# Fitting a nanobody to hydroxymyristoyl-ACP dehydratase

This site on hydroxymyristoyl-ACP dehydratase from Fastidiosibacteraceae poses a mixed chemical problem. Its helices carry hydrophobic side chains beside charged ones, and an N-terminal loop adds more of each. A binder has to cover the greasy surface without burying charges that have no partner.

Target sequence: MINDHTRLPQIIHQSITQNEDEAQLELDIYFHRDLIFFKGHFENTPILPGIAQTDFVIAFAARFLEVDKKTIANIPQLKFSRVILPESTLKLCISKKPNLLTFRYIDKNNATYSNGKIKL

Starting nanobody: DVQLVESGGGLVQPGGSLRLSCVASGFTVSDYYMGWVRQAPGKGLEWVSEIFLLGFTVYADSVKGRFAISRDNAKNTLYLQMNRLKPEDTAVYYCARGEEFEDGFAYAGQGTQVTVSS

Predicted complex (target, then binder):
Amino acid sequence: MINDHTRLPQIIHQSITQNEDEAQLELDIYFHRDLIFFKGHFENTPILPGIAQTDFVIAFAARFLEVDKKTIANIPQLKFSRVILPESTLKLCISKKPNLLTFRYIDKNNATYSNGKIKL
Amino acid sequence: DVQLVESGGGLVQPGGSLRLSCVASGFTVSDYYMGWVRQAPGKGLEWVSEIFLLGFTVYADSVKGRFAISRDNAKNTLYLQMNRLKPEDTAVYYCARGEEFEDGFAYAGQGTQVTVSS
């Protein structure tokens, strides 16, 4: 293997729900310590960068919600409430509507870690 | 069909700079994790740098602060700017394409030789 890093959190569980104009993806995901985004030399306590969190949303939406990555415009809104640390498990909820992705990272108690919107 | 063509290598003195280019065809570079790997004489492949879907970049410790990966989506081209080159950077450099949900890279080009020597 020409690299030994992981690009995406590990999916523990997934479900997809579709209604008329909205598809919803729920992922239970584990942020293994070997995620490339944790291997920085800048921090004594590695923290998942916000742009990595958005990069994951795009990858999962392309794979599971048939989002065409070429249609993604500038990201209009990103809010980060709590840091995501290595070895954490969170639920990532992604909603697809015709022109919009919304996403939220939450824990088992429904506390929000981050959320945002990506214009399609 | 997927094709990656590297160029821009050559002979340079220590402390010099080179910019490598990689022209992609058969796919759009911004749709994939793209990166550079290198192979020094008699050594295995070494991961150098990678650019992620939204343009976030990561680097091997040995090149951090000296190398910069970038892409030009209009030209479907990946770049590696290499500054303050050292003899240890002597290698064949390969442009490579990765995919989500897979470790490593699925495709690589033919490579371009970089030689750093006094």

All structures and binding outcomes here are computed rather than measured. Numbering is sequential along each chain and follows no antibody scheme.

At the start, binder Leu53 and Leu54 form backbone hydrogen bonds with target Asp55, while binder Phe52 and Phe56 cover a patch formed by target Ile36, Phe37 and Ile51. Salt bridges join binder Glu50 to target Arg7, binder Glu100 to target Lys69, and binder Asp31 to target Lys70. Each design is made from the running best and compared with it.

## Around the N-terminal loop

Here D31L, Y33W and D103P together raise predicted binding. Binder Tyr33 touches only target Arg7, whereas the larger tryptophan also reaches target Leu8 and Ala59 and hydrogen-bonds to Asp55, pairing a broad ring with a polar NH. Binder Leu31 gives up the salt bridge but stays against target Lys69 and Lys70, and Pro103, like the aspartate, only grazes the target's loop. The tryptophan is a plausible contributor, though it is not isolated. All three mutations carry forward.

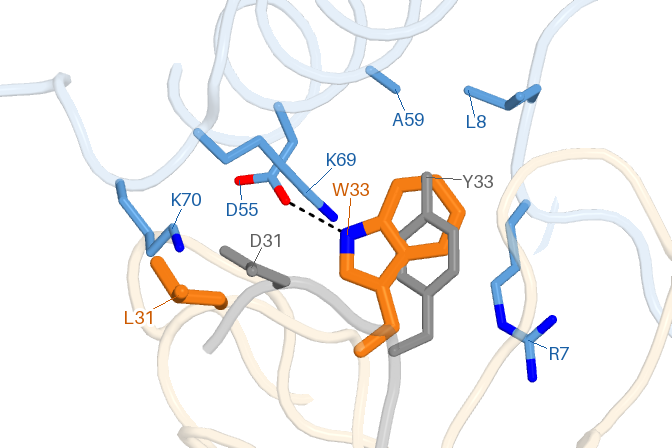
Y33W and D31L near target Arg7, Asp55, Lys69 and Lys70, with old side chains gray, new ones orange and target residues blue. These views use one predicted model apiece and draw its polar contacts as dashes; the text counts only contacts that most of the models share.

After V58I, E100G and G104H, the binder is predicted to bind more loosely. No reliable structure emerges, so the new contacts are unknown. Glycine cannot keep binder Glu100's salt bridge to target Lys69, and histidine may disturb binder Gly104's backbone bond to target Arg7. The running best stays.

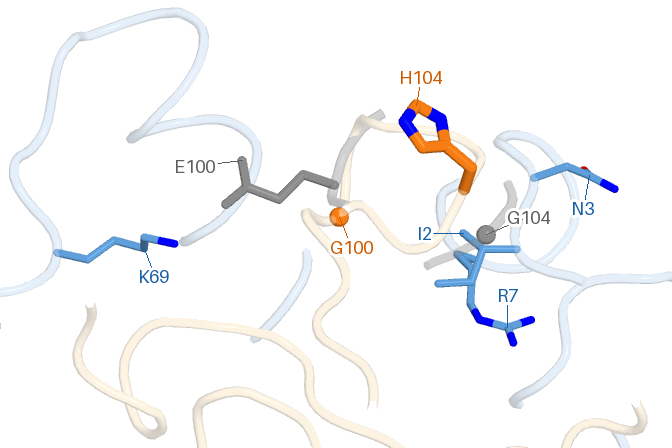
G104H and E100G near target Ile2, Asn3, Arg7 and Lys69.

Following G104D, the complex shows essentially unchanged predicted binding. The backbone bond to target Arg7 gives way to contact with target Met1 and a hydrogen bond to the backbone of Ile2. Binder Glu50 also loses its bond to target His5. Gains and losses may cancel, and the glycine is kept.

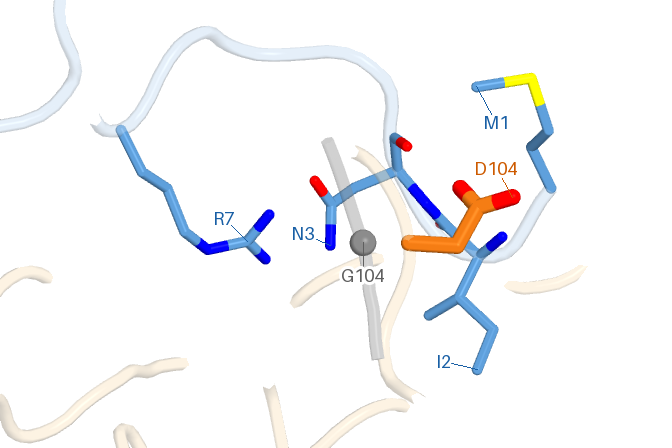
G104D beside target Met1, Ile2, Asn3 and Arg7.

Taken together, W33I, E99Q and F105H appear to disfavor binding strongly in the model, which cannot place the binder reliably. Isoleucine lacks the ring and NH that binder Trp33 offers target Arg7 and Asp55. Binder Phe105, previously against target His5, and the marginally engaged Glu99 change too, so the cause is uncertain. None is kept.

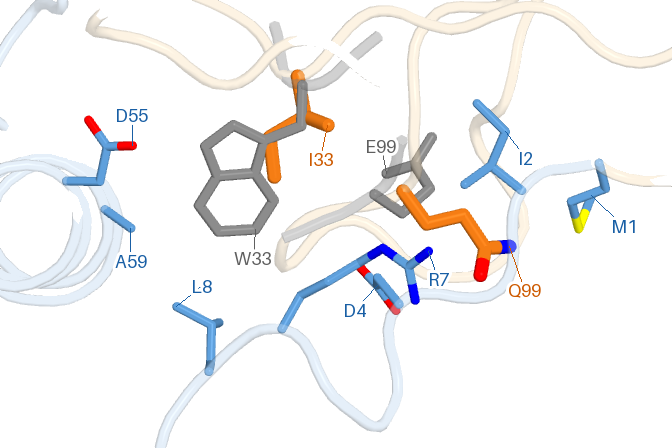
W33I and E99Q with target Arg7, Leu8, Asp55 and Ala59.

## The hydrophobic patch and the arginines

The binder bearing V58I and F101G is predicted to engage the target more tightly than the running best does. Binder Val58 hardly reaches target Ile36 and Phe37, but the longer isoleucine rests on both. Removing binder Phe101's ring sacrifices contact with target Leu8, Phe60 and Phe64, yet the glycine backbone now hydrogen-bonds to target Arg63. A well-packed ring can therefore be dispensable. Both mutations carry forward.

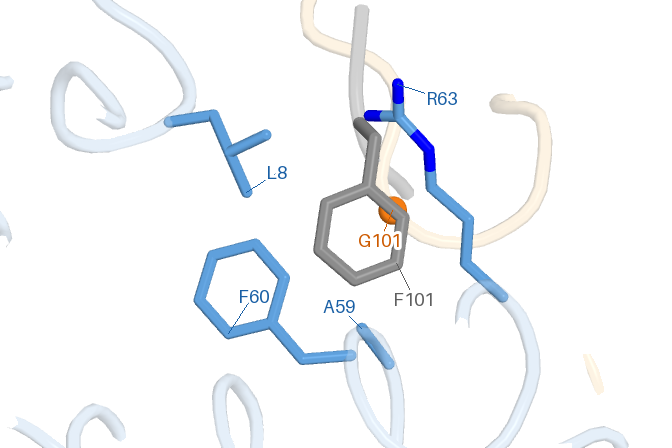
F101G near target Leu8, Phe60 and Arg63, with the old binder laid onto the new pose.

In the F56I and I58F variant, predicted recognition of the target is poorer than in the running best. Binder position 56 keeps target Ile51 but trades Phe37 for Pro49, while binder Phe58 touches the same residues as the isoleucine. Binder Glu102 also loses its salt bridge to target Arg63. The swap preserves overall hydrophobicity, suggesting that shape matters, and it is dropped.

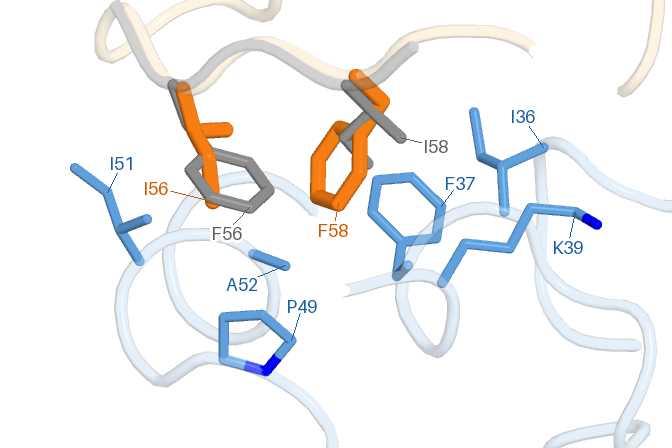
F56I and I58F with target Ile36, Phe37, Pro49 and Ile51.

Here E50D sharply lowers predicted binding and is discarded. Aspartate keeps the charge but is one methylene shorter, so it may fail to reach target Arg7, the partner of binder Glu50. Without a dependable structure, this remains an inference.

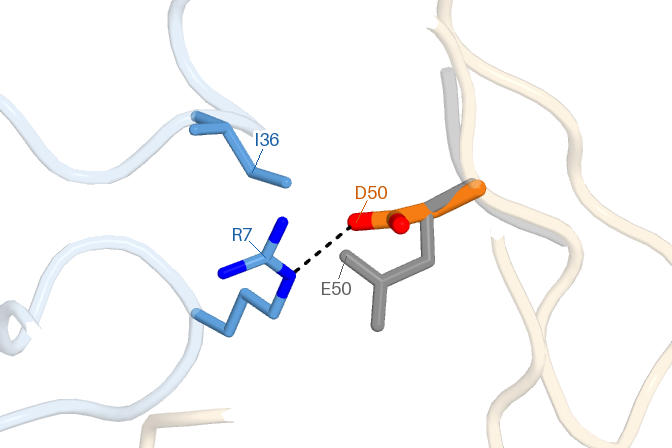
E50D beside target Arg7 and Ile36.

After G98F, G101A and F105L, the binder is expected to bind far more loosely. Binder Phe98 gains contact with target Ile2 and Arg7, but Ala101 loses the backbone bond to target Arg63, and Leu105 lets go of target Arg7. The added packing apparently cannot compensate, and the running best stands.

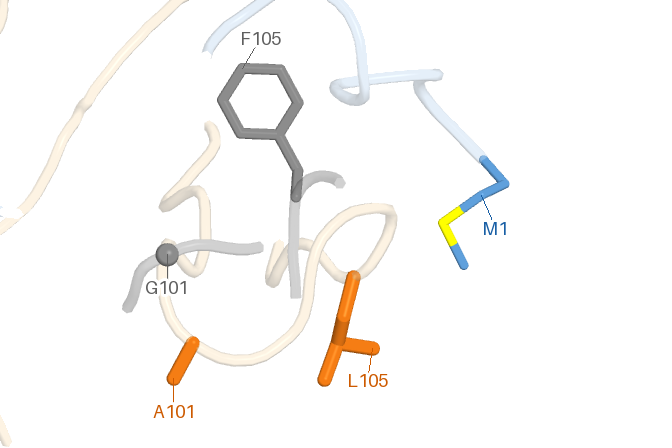
G101A and F105L with target Met1, the old binder laid onto the new pose.

Following G101N and E102N, the complex shows greatly impaired predicted binding. Binder Asn101 still hydrogen-bonds to target Arg63, but neutral Asn102 cannot keep the glutamate's salt bridge to that arginine. Losing the charge, the glycine or both could be responsible. Neither mutation is kept.

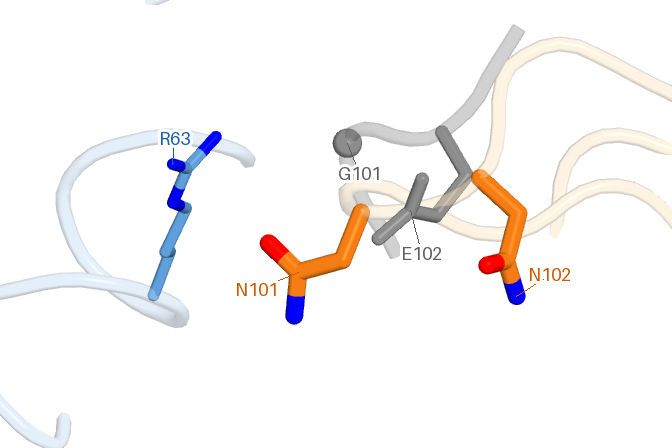
G101N and E102N near target Arg63, with the old binder laid onto the new pose.

Taken as a pair, F56V and P103R are predicted to disfavor binding heavily, and no trustworthy structure results. Valine offers less surface than binder Phe56 to target Phe37 and Ile51. Binder Pro103 by now touches target Asp4 and Leu8 and bonds through its backbone to target Arg7, whose charge might repel an arginine. The pair is dropped.

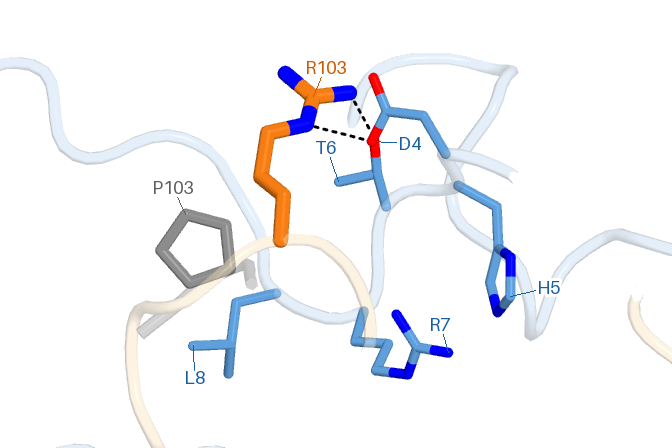
P103R along target Asp4 through Leu8.

The binder bearing F56Y is modelled as engaging the target less tightly than the running best does. Tyrosine retains target Phe37 and Ile51 and adds Pro49, so its own contacts do not explain the decline. Its hydroxyl may suit this greasy patch poorly, or shifts elsewhere may matter, such as binder Trp33 leaving target Ala59. Phenylalanine stays.

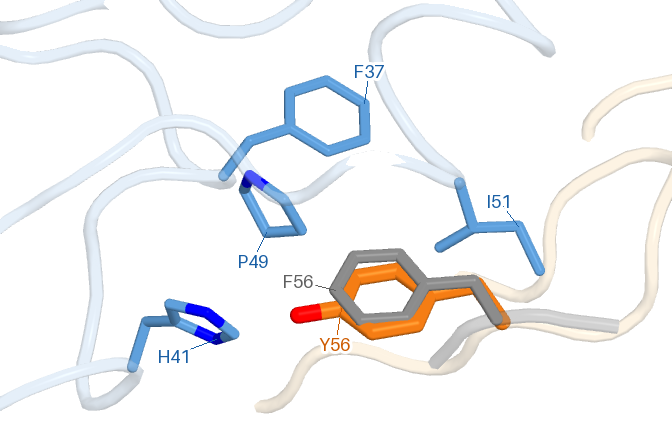
F56Y among target Phe37, His41, Pro49 and Ile51.

## Along the helix from target Ile51 to Arg63

In the F52Y and L54F variant, predicted recognition is far poorer than in the running best, which is retained. Binder Phe52 normally lies against target Phe37, and binder Leu54 nestles among target Ile51, Thr54, Asp55, Ile58 and Ile75. Larger replacements may crowd these surfaces, but the new structure is too uncertain to tell.

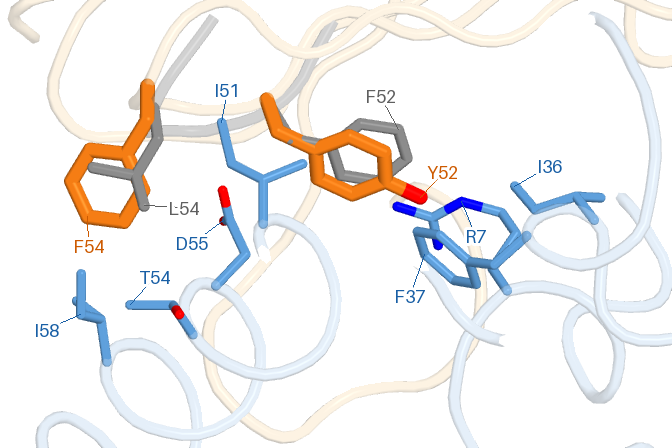
L54F and F52Y near target Phe37, Ile51, Asp55 and Ile58, with the variant laid onto the earlier design's pose.

Here E100D greatly raises predicted binding and carries forward. Like the glutamate, binder Asp100 touches target Ala62 and Arg63 and forms a salt bridge with Lys69. Binder Glu102 gains packing against target Arg63, but the contacts hardly explain so large a gain. The shorter side chain may sacrifice less freedom to make the same bridge.

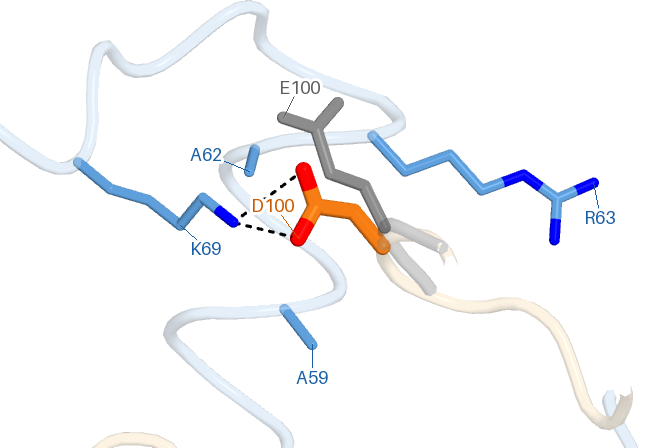
E100D beside target Ala59, Ala62, Arg63 and Lys69.

After G101F, the binder is predicted to bind much more loosely. The restored ring regains target Leu8, Phe60 and Phe64, but the backbone bond to target Arg63 disappears, and binder Trp33 loses target Phe37 and Phe56. This reversal isolates the value of glycine, which stays. Having no side chain may let the loop sit closer to the helix.

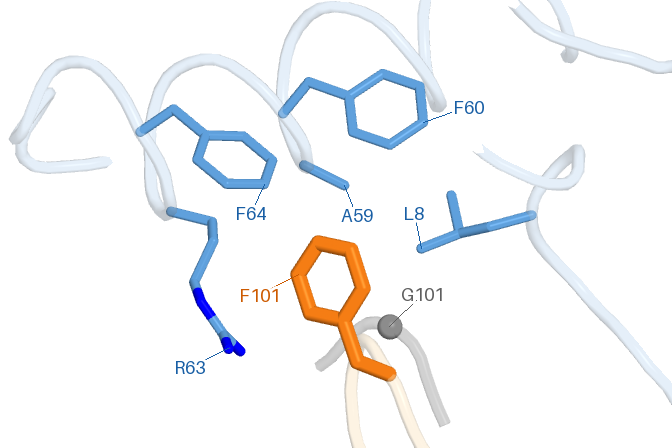
G101F near target Leu8, Phe60, Arg63 and Phe64, with the old binder laid onto the new pose.

Following Y32D, G101W and P103G, the complex shows severely impaired computed binding, with no reliable arrangement to inspect. Binder Tyr32 only brushes target Lys69 beforehand. Tryptophan may obstruct the approach to target Arg63, while glycine removes the rigid proline ring that meets target Leu8. All three are discarded.

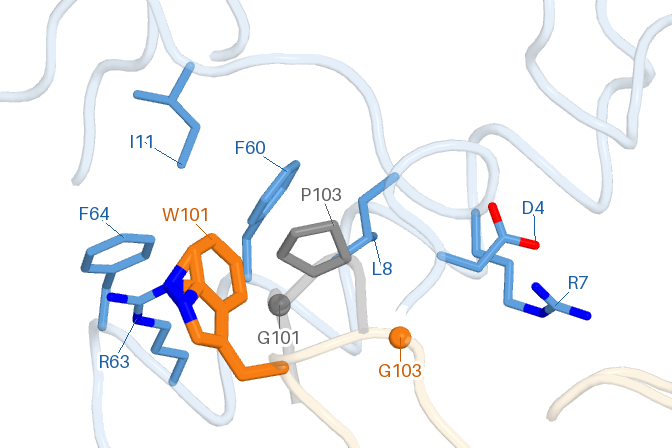
G101W and P103G near target Arg7, Leu8, Phe60 and Arg63.

Taken together, L53V, G98A and G101P appear strongly unfavorable to modelled binding. Binder Val53 keeps the backbone bond to target Asp55 but loses leucine's packing against that residue and target Ile58. Binder Pro101 touches target Arg63 without glycine's hydrogen bond, and binder Ala98 finds no lasting contact. The effects cannot be separated, and none of these mutations is kept.

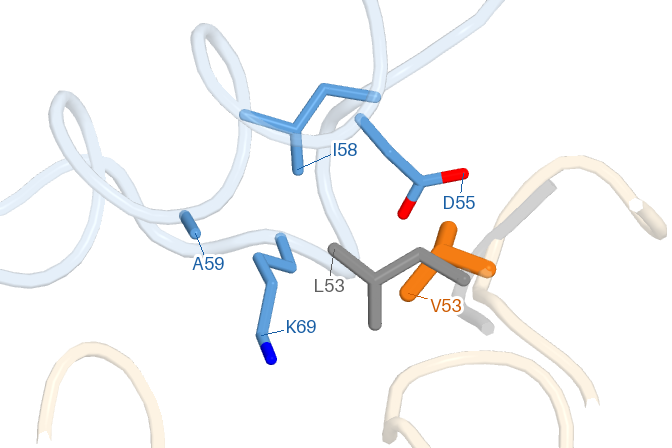
L53V beside target Asp55, Ile58, Ala59 and Lys69.

## The whole interface

The best design overall carries D31L, Y33W, V58I, E100D, F101G and D103P. It is predicted to bind far better than the start, with a confidently modelled interface.

Final sequence: DVQLVESGGGLVQPGGSLRLSCVASGFTVSLYWMGWVRQAPGKGLEWVSEIFLLGFTIYADSVKGRFAISRDNAKNTLYLQMNRLKPEDTAVYYCARGEDGEPGFAYAGQGTQVTVSS

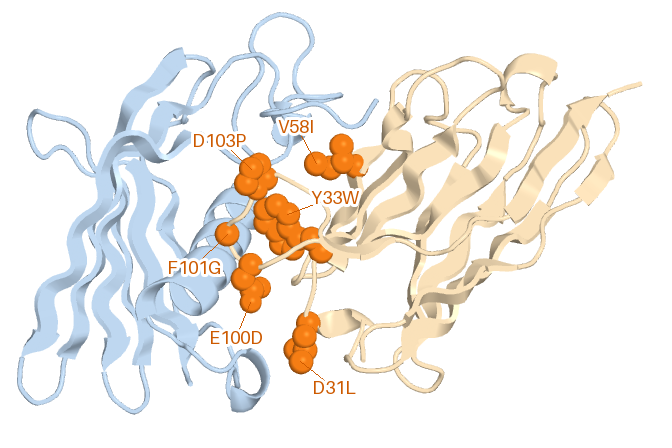
The final complex, with the target pale blue, the binder pale orange and side chains that differ from the start as orange spheres.

The predictions favor a closely fitted hydrophobic center. Binder Trp33 spans the target's loop and helix and hydrogen-bonds to target Asp55, as do the backbones of binder Leu53 and Leu54. Binder Phe52, Phe56 and Ile58 cover the patch around target Phe37. Most of these preferences rest on combined mutations, although phenylalanine over tyrosine at binder position 56 is shown alone.

Around that center, the predictions favor acids of particular lengths: glutamate at binder position 50 for target Arg7, and aspartate at position 100 for target Lys69. They also favor binder Gly101 against target Arg63 and, less certainly, Glu102 and Pro103 beside it, while binder position 104 tolerates aspartate. They argue against shortening binder Glu50, adding a side chain at 101, or resizing the hydrophobic residues of this center, even when the replacement makes new contacts.